# Substitutions in an antibody Fv against a DUF2283 protein

The target was a DUF2283 domain-containing protein from an Actinomycetota bacterium.

Target sequence: MRKTFDPDASAIYVYVDENADVTRSVSFCDSISIDFASDSHPVGIEVLAVDEAGVPLDMTQIHHALAKHPFPAGAAELIAQPCAPVANL

Starting Fv, numbered sequentially along each chain: VH: EVKLEESGGGLVQPGGSMKLSCVASGFSLKKALVNWVRQSPEKGLDWVAEIMTKGSNYVTHYAESVKGRFTISRDDSKNSVYLQMNNLRPEDTGIYYCTPLYNNHWYWGQGTLVTVSA VL: DVVMTQTPLSLPVSLGDQASISCRSSQSLVRHGGRTFLHWFLQKPGQSPKLLIYKVSNRASGVPERFSGSGSGTDFTLKISRVEAEDLGVYFCSQSSYETLTFGGGTKLEIK

Co-folded model of the target and the binder:
Amino acid sequence: MRKTFDPDASAIYVYVDENADVTRSVSFCDSISIDFASDSHPVGIEVLAVDEAGVPLDMTQIHHALAKHPFPAGAAELIAQPCAPVANL
Amino acid sequence: EVKLEESGGGLVQPGGSMKLSCVASGFSLKKALVNWVRQSPEKGLDWVAEIMTKGSNYVTHYAESVKGRFTISRDDSKNSVYLQMNNLRPEDTGIYYCTPLYNNHWYWGQGTLVTVSA
Amino acid sequence: DVVMTQTPLSLPVSLGDQASISCRSSQSLVRHGGRTFLHWFLQKPGQSPKLLIYKVSNRASGVPERFSGSGSGTDFTLKISRVEAEDLGVYFCSQSSYETLTFGGGTKLEIK
């Protein structure tokens, strides 16, 4: 799994399966969307409500999303992990 | 060759119940998320419900107009998807299509006609 | 819900003409990575819809090269470079970028 942070969008994205083609994207709530492969396994999750370090402001809905869909172990820890600021962006 | 066969439609009075079935052949439904979409002259194409695969814990989604009245389900061992419709209303009248999505391809069955009329 | 608006509602053509159909969404259909889940379907008389174009511009298997899709964000176009008789019917755009799937009202392609 790999985390990216877009400070301009105040969004993070966690890649679960970077080689899968995304065939369906569903909003779990206003700040969380999940991308799915052709067999509906989760391949990524986008979180919009994050701070300046790419840390989500509230993990409650993220835990609900991770409980509802079969994400790999360690997904919650990676989502909560602070990101280094992208220099000169 | 991929074949989808919807069945179970017919005439029903308002407030009644009906169960639609969709059976696939030449294609494994367990690999696909499946939608029900209905078509009527008044509303055109109108999405009804979605059921995802085992890969997403069989999560379901419903159109607001049918939430609480309709239940989508699947039986992967029978290569089938179902739509249980309760408390039917005249505005539920239409042709109901089973529409699997797999590898960016939206398949459509022939449809089954549901008529809700007094 | 995302409203999908198609224009025109009816498109009379002569065989061999170019045809162009517009689809507009009430919200951006762009998801992560620029992915845009905008699709086109053709329903011939007496038949169920069939996929023509998926994800804006990708032709489904067996769809002739005279069909092309384009657009971004909220504005999308389906073009037919040379209309043939087998192309007649009702064209629908659809989006699956959101939980609620929505469809355009349709464009009837018919002979003048």

All structures and effects on binding described here came from computational prediction, not from laboratory measurement.

(1) The first mutant combined VH V59A with VL F37L. In the starting design, which served as the initial reference, the valine lay against target K68 and H69, and the phenylalanine against target V22, T23 and S25. Predicted affinity stood below that of the reference. The alanine scarcely reached its partners, while the leucine contacted target V22, T23 and R24. Among other shifts, VL R31 lost its hydrogen bond to target S27. The smaller side chains probably filled the interface less well, although neither was tested alone.

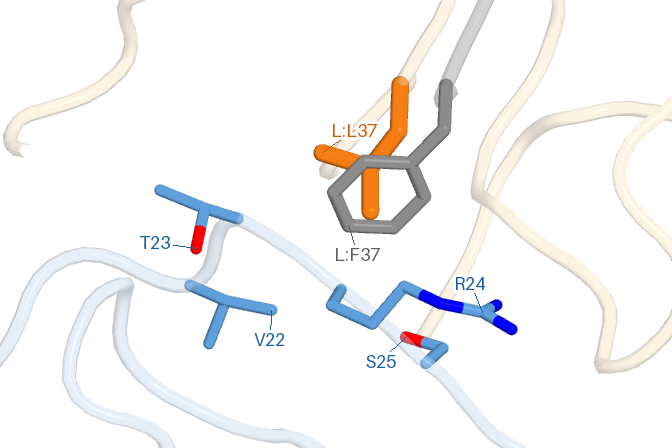
VL F37L beside target V22, T23, R24 and S25, with the old side chain in gray, the new one in orange and the target residues in blue. Each close-up shows one of several predicted models, with close polar atoms joined by dashes; the discussion ignores those that don't recur across predictions.

(2) VH S56R was paired with VH Y102F. The serine had rested on target F36 and S40 and hydrogen-bonded to the S40 backbone and to H69, while the tyrosine had touched target S38. The pair greatly reduced predicted binding. No reliable complex was obtained, so new contacts could not be assigned. Arginine may have been too large for the serine's site, but its effect could not be separated from the loss of the tyrosine hydroxyl.

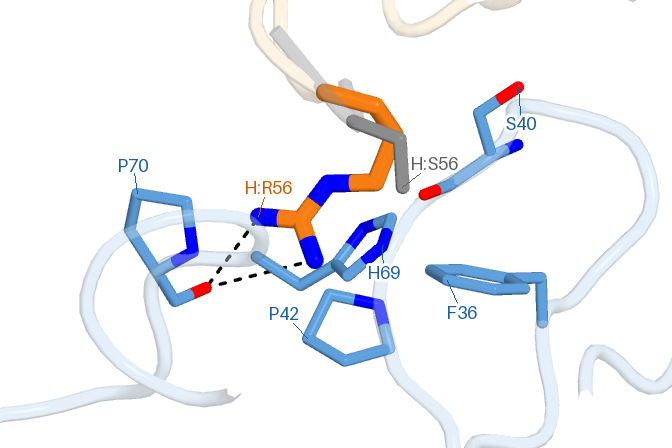
VH S56R with target F36, S40, P42, H69 and P70.

(3) VH T53H replaced a CDR-H2 threonine that sat against target loop residues D39 and S40 and hydrogen-bonded to the D39 backbone. The substitution hurt modelled binding severely. The mutant could not be placed with confidence. A plausible explanation was that the bulkier imidazole could not reproduce the close approach of a hydroxyl to this loop.

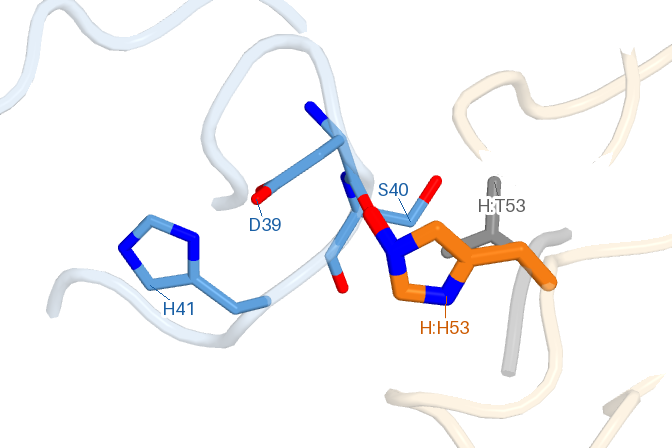
VH T53H with target D39, S40 and H41.

(4) VL L101R altered a CDR-L3 leucine that only grazed target R24. With arginine introduced, binding was predicted to stay about the same, and the reference was retained. The new side chain also made only marginal contact, which probably limited repulsion between the two positive charges. Elsewhere, VH L101 gained contact with target T23, and VH Y102 lost contact with target S38.

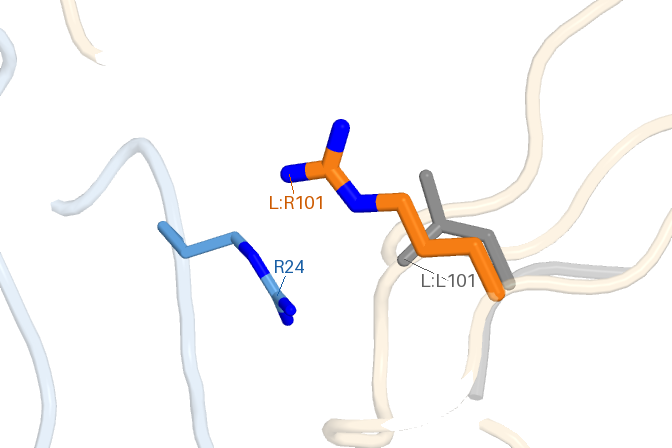
VL L101R with target R24.

(5) VH Y102S removed the CDR-H3 ring that leaned on target S38. Carrying serine, the Fv formed an interaction whose computed strength roughly matched that of the reference, and the substitution was not kept. The serine had no consistent partner, although VH K31 now met target D39. The ring's contact appeared to be dispensable.

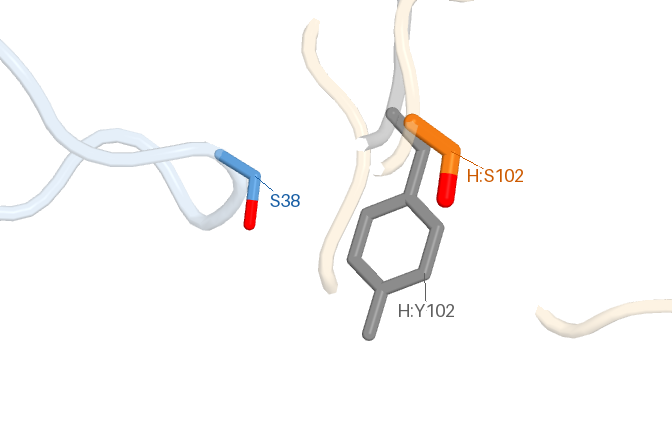
VH Y102S with target S38.

(6) VH N104V and VL R31P were introduced together. The asparagine had hydrogen-bonded to target D21 and touched T23. The arginine had lain along target S25, hydrogen-bonding to both S25 and S27. Predicted affinity fell far below that of the reference, and no dependable binding geometry emerged. Neither valine nor proline can make side-chain hydrogen bonds, so either substitution could have removed a polar anchor.

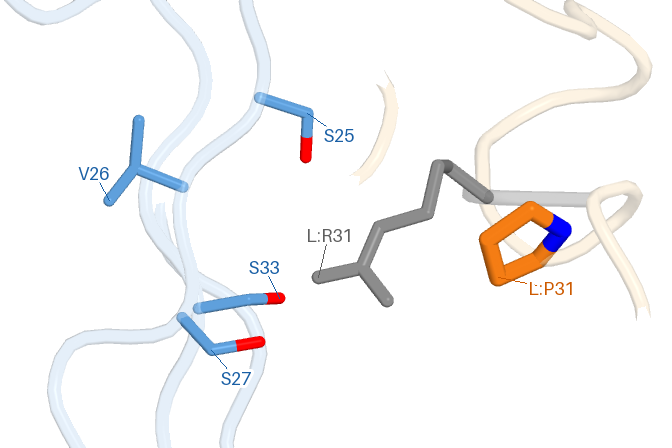
VL R31P, with the mutant superimposed on the reference pose, beside target S25, V26, S27 and S33.

(7) VL L101V shortened the leucine at the fringe of target R24. The substitution did essentially nothing to predicted binding and was set aside. Valine likewise only brushed that residue. Together with mutant 4, this suggested a peripheral position that tolerated differences in both size and charge.

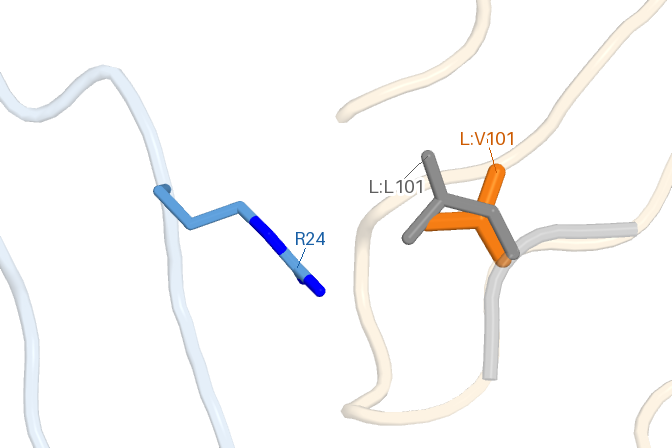
VL L101V with target R24.

(8) VH E50P and VL Y98L changed two partners of target R24: the glutamate had formed a salt bridge with it, and the tyrosine had bonded to it through its own backbone. The combination was predicted to hurt binding greatly. Its pose was uncertain. Proline removed the complementary charge and may also have distorted the start of CDR-H2, although a contribution from the leucine could not be excluded.

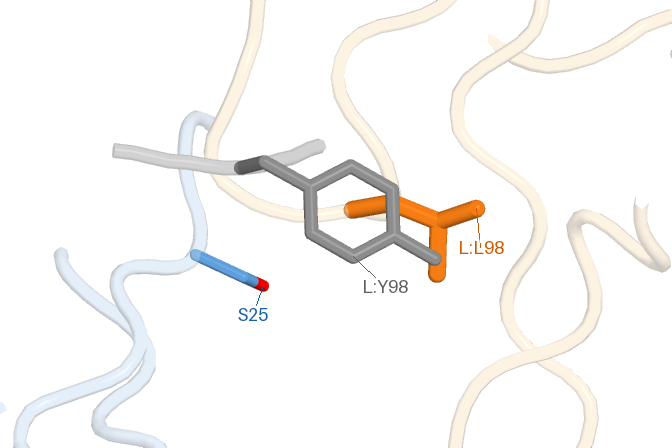
VL Y98L with target S25.

(9) VL F37P replaced the CDR-L1 ring that covered target V22, T23 and S25. With proline in place, binding was predicted to weaken. The modelled complex was too uncertain to interpret. Backbone strain was one possible cause, but the decline of mutant 1, which had leucine here, was also consistent with a preference for a broad aromatic surface.

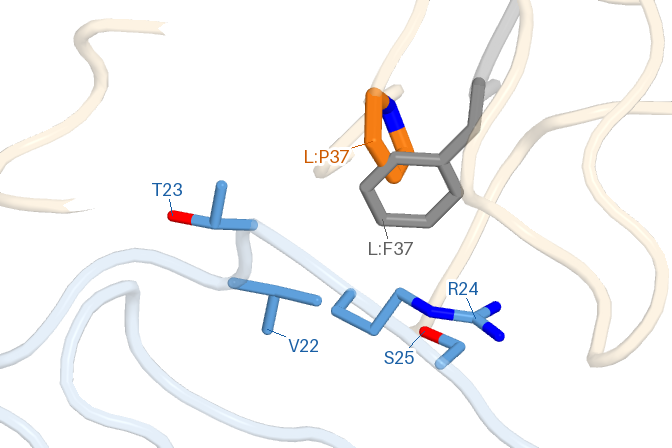
VL F37P with target V22, T23, R24 and S25.

(10) VL R31P was next made alone, removing the side chain that hydrogen-bonded to target strand residues S25 and S27. This Fv formed a weaker predicted interaction than the reference. No trustworthy pose was found, but lost hydrogen bonds or a constrained CDR-L1 could have accounted for the result. The decline was smaller than in mutant 6, suggesting that VH N104V had added a cost of its own there.

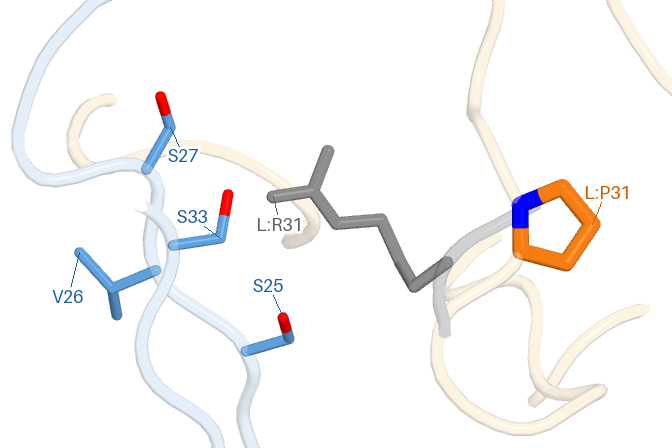
VL R31P with target S25, V26, S27 and S33.

(11) VH Y102N put a small amide in place of the ring adjoining target S38. Computed affinity stood about level with that of the reference, which remained the starting design. The asparagine hardly reached target S38, and VH K31 again gained contact with target D39. As with serine, the ring seemed either to contribute little or to be readily compensated for.

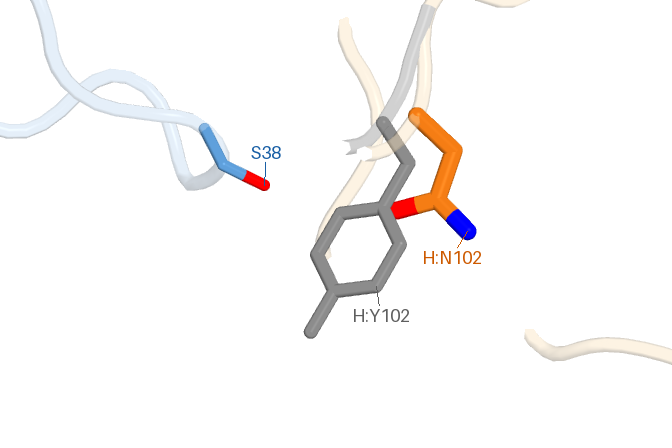
VH Y102N with target S38.

(12) VL Y98Q changed the CDR-L3 tyrosine whose backbone hydrogen-bonded to target R24. The substitution improved predicted binding, and this mutant became the reference. Glutamine kept the same bond, and the new contacts arose elsewhere. VL E99 formed a salt bridge with target K68, while the backbones of VH T53 and VH N103 bonded to target S40 and S38, respectively. The benefit was therefore probably indirect, perhaps reflecting a small adjustment in how the Fv sat on the target.

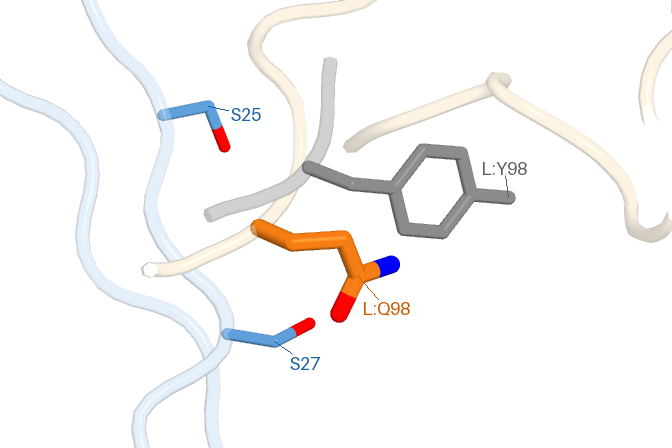
VL Y98Q with target S25 and S27.

(13) On this background, VH T53S removed a methyl group. The threonine had pressed against target D39 and S40, hydrogen-bonding to the D39 backbone and, through its own backbone, to S40. The change helped modelled binding and was carried forward. Serine gave up the packing but preserved both bonds and added another to target S40. Backbone-to-backbone bonds also appeared from VH G55 to target D39 and from VH S56 to target S40, and VH K31 contacted target D39. A smaller side chain probably let the two loops pair more closely, which also fitted the result with histidine in mutant 3.

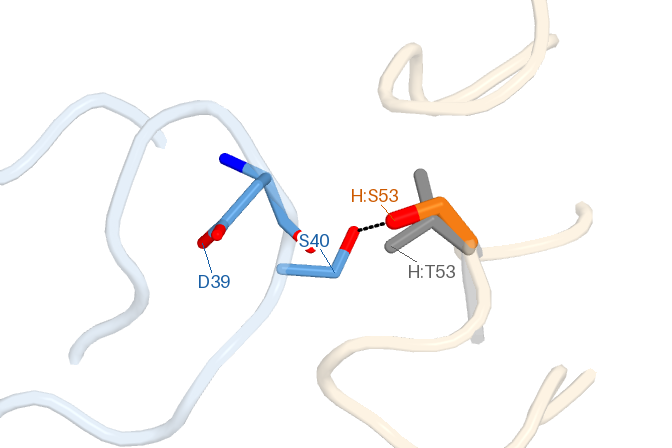
VH T53S with target D39 and S40.

(14) VH M52F and VL S97A were then added. In the reference, the methionine lay against target F36, and the serine only skimmed target R24 through S27. With both substitutions, binding was predicted to improve, and the mutant became the reference. The phenylalanine contacted target F36 and S40, and the alanine's backbone hydrogen-bonded to target S27. Meanwhile, VL R31 lost its bond to target S25, and VL F37 its contact with target T23. Aromatic packing, closer pairing with the target strand, or both could have produced the gain.

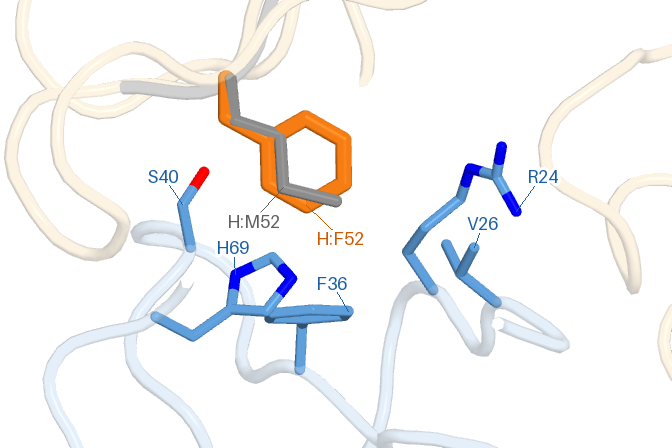
VH M52F with target R24, V26, F36, S40 and H69.

(15) VH S56H was combined with VL R31Y. The serine had nestled against target S40, bonding to its backbone and to target H69, while the arginine had touched target S25 and bonded to S27. The resulting Fv formed a far weaker predicted interaction than the reference and was discarded. Its position on the target could not be established. As in mutant 2, crowding at VH 56 was plausible, but the loss of VL R31, costly in mutant 10, could also have been responsible.

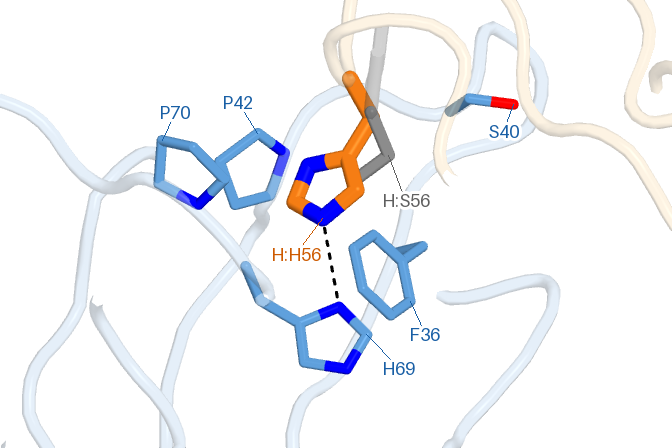
VH S56H with target F36, S40, P42, H69 and P70.

The best design was mutant 14, carrying VH M52F, VH T53S, VL S97A and VL Y98Q. Its interface was modelled with confidence, and its predicted binding was far better than that of the starting Fv.

Final sequence: VH: EVKLEESGGGLVQPGGSMKLSCVASGFSLKKALVNWVRQSPEKGLDWVAEIFSKGSNYVTHYAESVKGRFTISRDDSKNSVYLQMNNLRPEDTGIYYCTPLYNNHWYWGQGTLVTVSA VL: DVVMTQTPLSLPVSLGDQASISCRSSQSLVRHGGRTFLHWFLQKPGQSPKLLIYKVSNRASGVPERFSGSGSGTDFTLKISRVEAEDLGVYFCSQSAQETLTFGGGTKLEIK

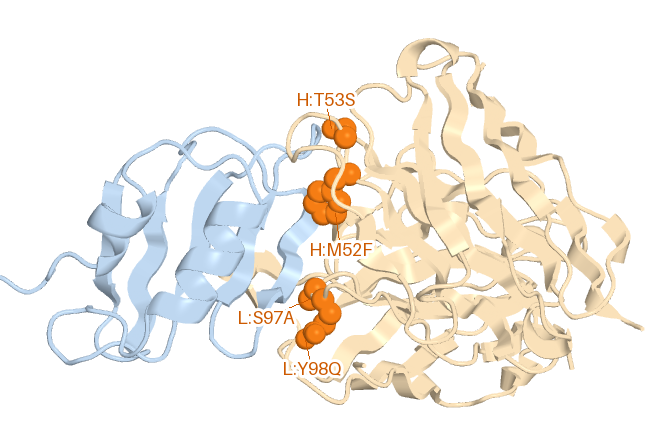
The whole final complex, with the target in pale blue, the Fv in pale orange and the side chains that differ from the start as orange spheres.

Against the target loop from S38 to S40, the predictions favored small hydroxyl-bearing side chains that allowed close backbone hydrogen bonding: serine at VH 53 and, on the evidence of double mutants only, at VH 56. Phenylalanine at VH 52, beside target F36, was favored jointly with alanine at VL 97, beside target S27. Glutamine was preferred to tyrosine at VL 98, accompanied by a salt bridge from VL E99 to target K68.

Along target D21 to S27, the favored design kept an aromatic ring at VL 37, hydrogen-bonding side chains at VL R31 and VH N104, and the acidic VH E50 opposite target R24, although the last two were never varied alone. VL 101 and VH 102 tolerated substitution without benefit. The predictions argued against proline at the contact positions tested, bulky residues at VH 53 and probably VH 56, and trimming VH V59 and VL F37 together.